# Designing a minibinder against Sulfhydryl light chain

The starting design is a helical minibinder of 94 residues with no reliably defined position on its target, the eukaryotic protein Sulfhydryl light chain. All structures and binding effects here are computed predictions, not laboratory measurements.

Target sequence: MDNLSEEQIAEMREIFSLFDKDCDGYVDVRELGKVLRSMGMNPTEVEIEDLINQYRDVDENDEEFEDGKLDFTEVMKILATKAKEPPETEEYLREAFRAFDKDGSGNITLIELRQIMTNHGEKLSDEEVAEMIQEADDGKGEVHYEDFVKLILSK

Starting design: SREELRERLKERVYERVDTEEIKRVVMEALRRSGHAEEFSDEWIDSLLDLAIDRFAGVEGDSDYALRMIIESVLGGFIAVLIKWRFARRRGRSR

In silico complex, binder last:
């Protein structure tokens, strides 16, 4: 939390919004595990329950606890409470690629990356896809996504 | 055939997982964040299908657990695209 740039906070807010089903600025506490995992943590169900209970203990002296929902600030406080440092966005992005890495090799094919980015439906322009593929290509027709994620974050 | 087996497994996942609810959650989040116009419903469907294809053989006892895994993968790739576009916008401001 203390190490987060303004840009990192904006990215976490965008990730948070993926789980704000009602678009009211809150996520259901029962979805906390999904939210944290999407922000780069890998908590167990026991750890999630402990985080909720730690937050709930504070709120029992505060009447706002019973909503069963968390806003962005509360989620960020929970991240700060549980981890010495907030999970790096890099790990979250790496894990997204890793879901498609069958062999655990650290690579996915350019064909797979193209499928993910285009869906055959042109959400990205052909130029954008070509630029992403060119940036991601490790020179061997594969994407070493750990390096690609670092490249995305460095700029 | 192996392709036929994968398609049957994918159908089982689609029957077990409320994919329409997952899509609604994702599209609403994209709408709220201002990115809904960048990601069509068809693109989200294709990404969901790819994620389901990766998990078609997963032995899960709970539809909720499988749904959580798929939602996390889907959210992760959307976040990758958002961050890639942020990086692109920064790099093109020369």

Each round alters the parent sequence, meaning the best design so far, and is compared with it. Residues belong to the binder unless marked as the target's.

## Round 1: G76V

What happens when a glycine in helix 4 becomes valine?

Result: Predicted affinity falls, and G76 stays. Neither design settles into a dependable pose, so contacts cannot tell us why.

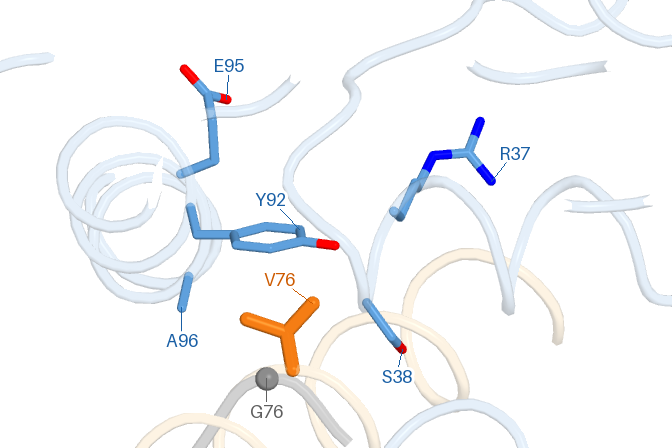
G76V near target R37, S38, Y92, E95 and A96, with the old side chain gray, the new one orange and target residues blue. The close-ups each come from a single predicted structure, whose polar contacts are dashed; a bond that most other predictions lack is treated as absent in the text.

## Round 2: R31F, S46H and W84K

Suppose helix 2 takes a phenylalanine, helix 3 a histidine, and helix 4 a lysine in place of tryptophan?

Result: The combination is predicted to diminish binding and is dropped. The binder's placement remains uncertain, and no single change can be blamed.

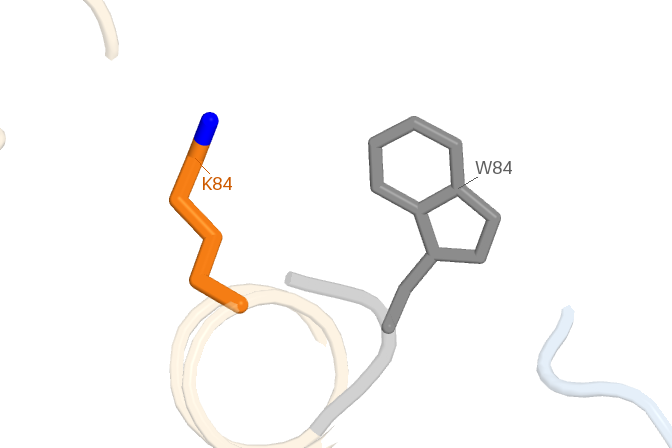
W84K, with the old binder overlaid on the new pose and no target residue close enough to draw.

## Round 3: G76L

How does leucine, larger than valine, fare at position 76?

Result: Predicted affinity falls here too, so the parent sequence stands. There is still no trustworthy pose, though both substitutions suggest that bulk is unwelcome here.

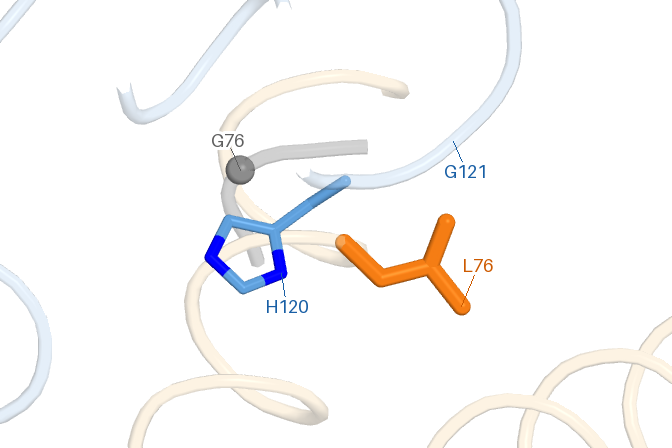
G76L near target H120 and G121, with the old binder overlaid on the new pose.

## Round 4: I69R

What if a hydrophobic isoleucine in helix 4 becomes a positively charged arginine?

Result: Predicted affinity rises sharply, and I69R enters the parent sequence. R69 has no consistent target partner at this stage, so direct contacts do not explain the gain. Possibly a charge here discourages competing orientations.

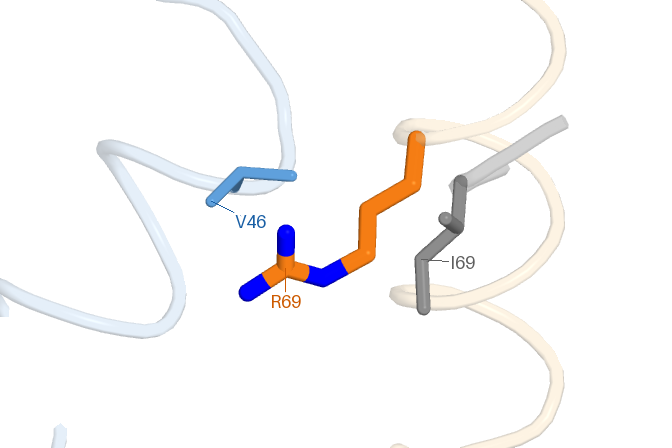
I69R shown with target V46.

## Round 5: A51I, L81I and F86E

What comes of placing isoleucines in helices 3 and 4, along with a glutamate in helix 4?

Result: The set is predicted to boost binding, and all three changes carry forward. Where A51 only grazes target F100, the larger I51 rests against its ring. I81 keeps leucine's contacts with target M117 and L124, while position 86 has no regular partner before or after.

Elsewhere, L47 meets target I116, and V73 shifts from target F100 to A96 and A99. W43 loses a hydrogen bond to the target's I116 backbone, and F77 leaves target M117. Fuller hydrophobic packing around target F100 is a plausible reason, but no change is tested alone.

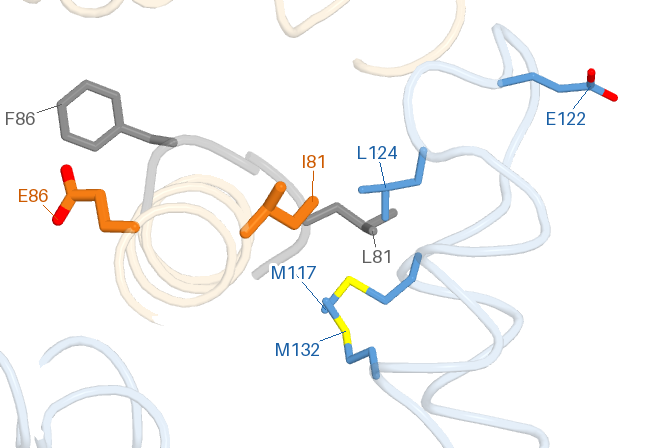
L81I and F86E with target M117, E122, L124 and M132.

## Round 6: W43Y, G76A and F77L

What follows if helix 3's tryptophan becomes tyrosine, while neighboring positions in helix 4 become alanine and leucine?

Result: Predicted affinity falls steeply, and the set is discarded. Y43 lies against target H120 but lacks tryptophan's backbone hydrogen bond to it and contact with target N119. L77 holds target F100 and I116 but gives up A96 and F97.

A76 sits closer than glycine to target Y92, L93 and A96, hydrogen bonding to Y92 through its backbone, and K83 gains target I152. However, I51 leaves target F100, W84 loses its hydrogen bond to target E135, and R85 its salt bridge to target E128. Shrinking two aromatic residues may unsettle the wider interface, although the three changes cannot be separated.

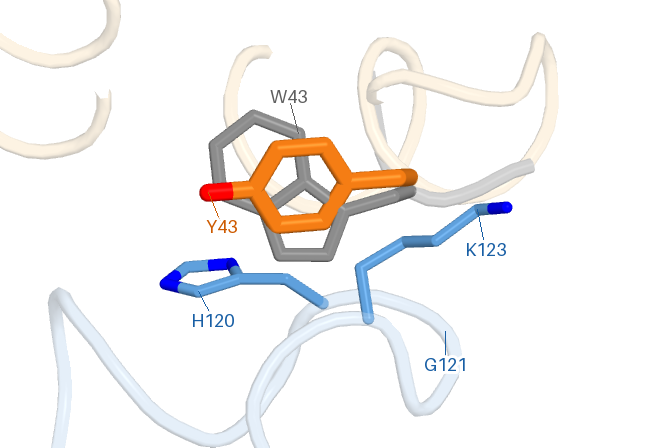
W43Y near target H120, G121 and K123, with the old binder overlaid on the new pose.

## Round 7: F55T, Y64V and A79L

How does the design respond to threonine in helix 3, plus valine and leucine in helix 4?

Result: Predicted affinity holds about level, and none is kept. Position 55 still just brushes target A99. V64 trades tyrosine's faint contact with target M1 for packing and a backbone hydrogen bond with target E11. L79 reaches target L93 as well as Y92, and R54 gains a hydrogen bond to target Q115. Extra contacts need not mean a better design.

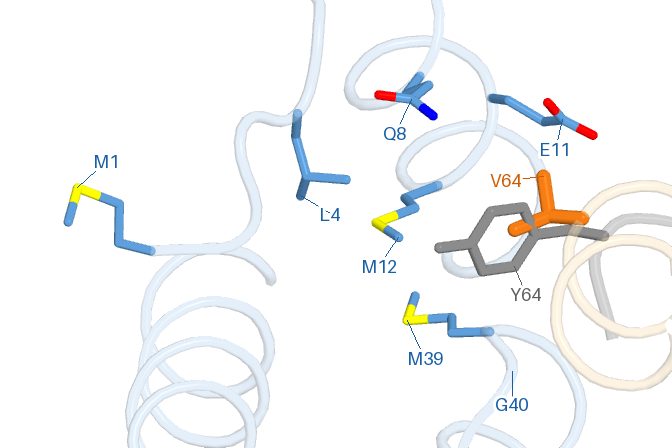
Y64V among target M1, L4, Q8, E11, M12, M39 and G40.

## Round 8: R32T

Does it matter if an arginine in helix 2 becomes a short, neutral threonine?

Result: Predicted binding is essentially unchanged, so R32 remains. Neither side chain engages the target consistently in this comparison, and S46 parts from target H120 at no evident cost.

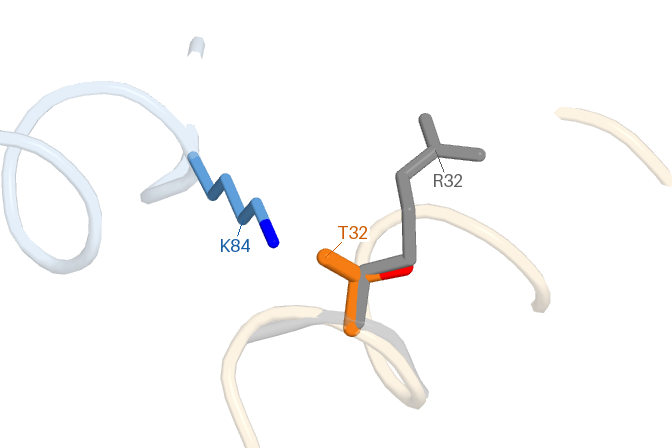
R32T with target K84, the old binder overlaid on the new pose.

## Round 9: E38Y, Y64D and G75L

What about tyrosine in a loop, combined with aspartate and leucine in helix 4?

Result: Together they are predicted to diminish binding and are set aside. Position 38 still skims target K123, D64 loses tyrosine's light touch on target M1, and L75 meets target N42 whereas glycine grazes target Y92. That switch may reflect a displaced helix, but the cause is not isolated.

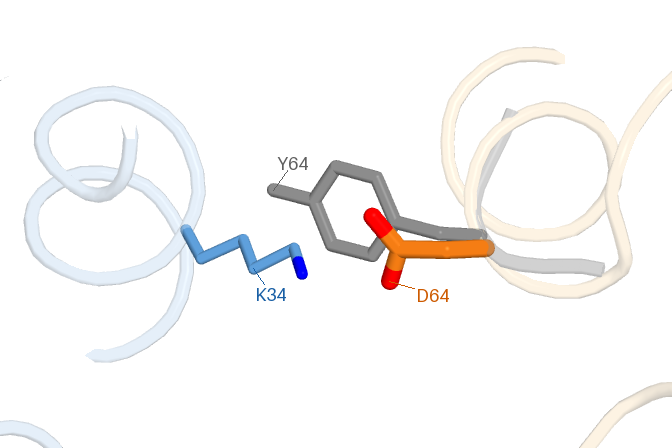
Y64D with target K34, the old binder overlaid on the new pose.

## Round 10: K83Y

What does an aromatic ring do in place of this helix 4 lysine?

Result: Predicted affinity barely moves, and K83 stays. Tyrosine keeps the contact with target L153 and adds target T89, without apparent benefit.

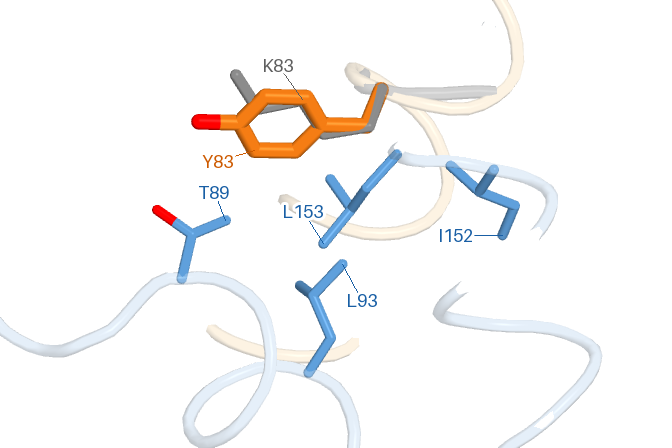
K83Y beside target T89, L93, I152 and L153.

## Round 11: W43L

How does leucine compare with tryptophan in helix 3?

Result: With leucine, predicted affinity falls, so W43 is retained. Tryptophan lies against target N119, its backbone hydrogen bonded to that of target H120. Leucine only brushes target T118 and N119. S46 also loses target H120, though V80 gains target M117. The broad ring probably holds this part of the binder against the target's loop, which also fits round 6.

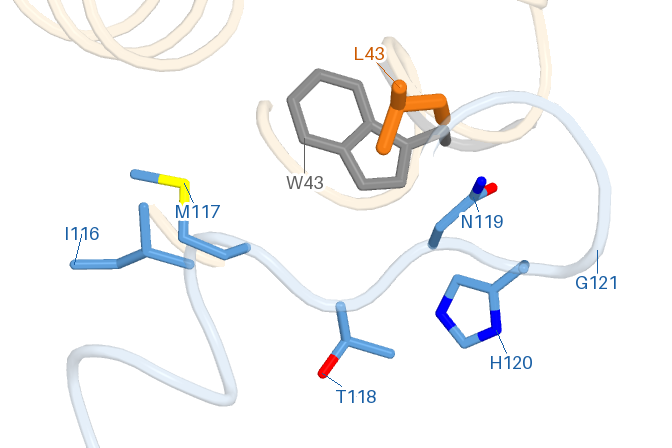
W43L alongside target residues I116 through G121.

## Round 12: E38T

What if the loop glutamate alone changes, this time to threonine?

Result: Predicted binding is much the same, and E38 stays. Either residue scarcely reaches target K123, so the opposite charges seem to contribute little.

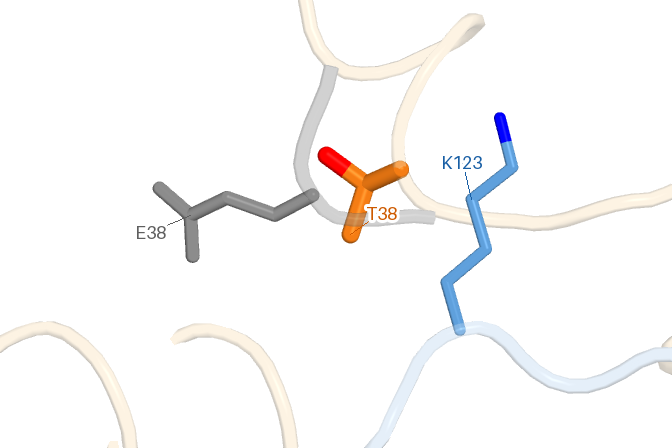
E38T beside target K123.

## Round 13: R54E

What does reversing a charge in helix 3 do?

Result: Predicted affinity stays roughly steady, and R54 is kept. Both residues lie against target F100 and K102. Glutamate removes the positive charge near K102 and forms a backbone hydrogen bond with it, but forfeits arginine's bond to the F100 backbone. A65 also meets target S38. The gains and losses may cancel.

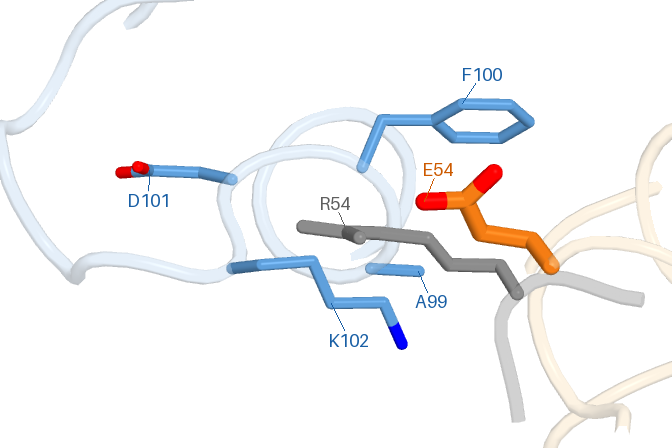
R54E with target A99, F100, D101 and K102.

## Round 14: K83N

And a short, polar asparagine at position 83 in helix 4?

Result: No real shift in binding is predicted, and the parent sequence stands. N83 still contacts target L153, while A65 picks up target S38. With lysine, tyrosine and asparagine faring alike, this position appears tolerant.

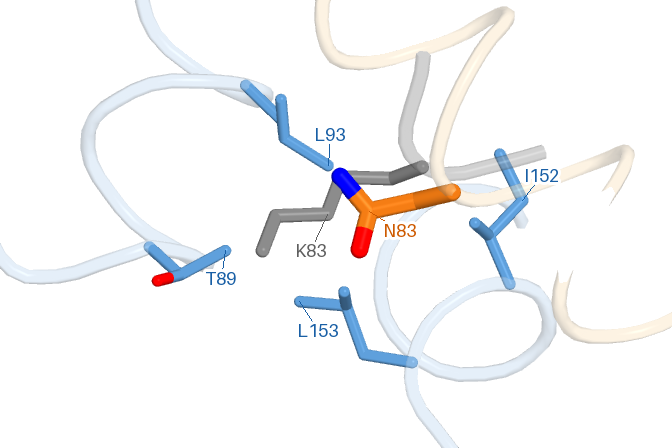
K83N beside target T89, L93, I152 and L153.

## Round 15: A65Q

What happens when an alanine in helix 4 grows into a polar glutamine?

Result: Predicted affinity rises, and A65Q is adopted. Neither residue has a lasting target contact, so the effect is probably indirect. E21 now rests on target F19 and forms a salt bridge with target K21, and E28 meets target S38. R54's charge no longer crowds target K102, while S46 leaves target H120.

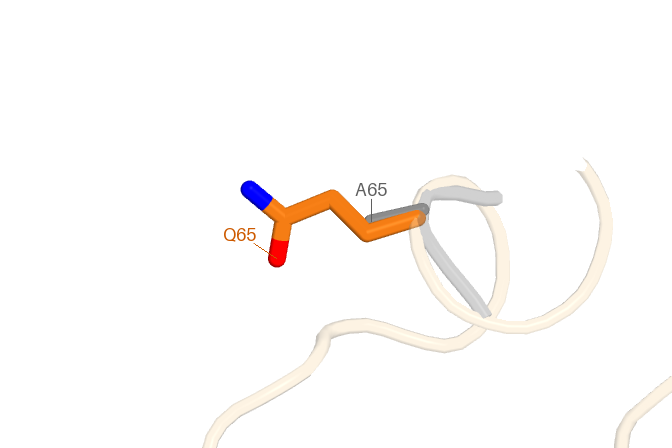
A65Q, with the old binder overlaid on the new pose and no target residue close enough to draw.

## The resulting design

The best design overall carries A51I, A65Q, I69R, L81I and F86E, and its predicted affinity is far above the start's. Its modelled interface is well defined, and here R69 does form a salt bridge with target E45, as R32 does with target E11 and E14.

Final sequence: SREELRERLKERVYERVDTEEIKRVVMEALRRSGHAEEFSDEWIDSLLDLIIDRFAGVEGDSDYQLRMRIESVLGGFIAVIIKWREARRRGRSR

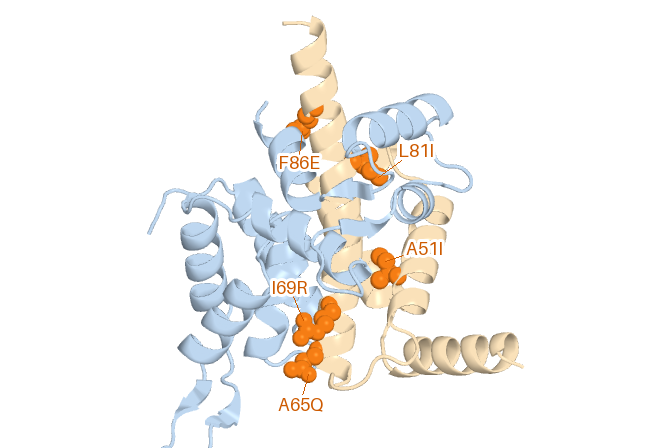
The whole final complex, with the target pale blue, the binder pale orange and side chains that differ from the start as orange spheres.

## What does this target want from a binder?

The predictions favor a hydrophobic face on helices 3 and 4. L47, L50, I51 and aromatic F77 cover the patch around target F100 and I116, while V73, V80 and I81 extend the coverage to target A96, L93 and M117. Tryptophans flank this face, with W43 on the target loop around N119 and W84 against target M132 and I152.

Around it, the models favor complementary charges: acidic E21 for target K21 and K34, E71 for target R37, and arginines at 85, 88 and 92 for target E128 and E131. Most of these contacts are not tested individually. Single changes do support arginine over isoleucine at 69 and glutamine over alanine at 65, while positions 32, 38, 54 and 83 tolerate the single substitutions tried.

The predictions disfavor a smaller side chain at 43 and, at least in the starting design, bulk at 76. Replacing F77 or W84 also calls for caution, though that evidence comes only from combined changes.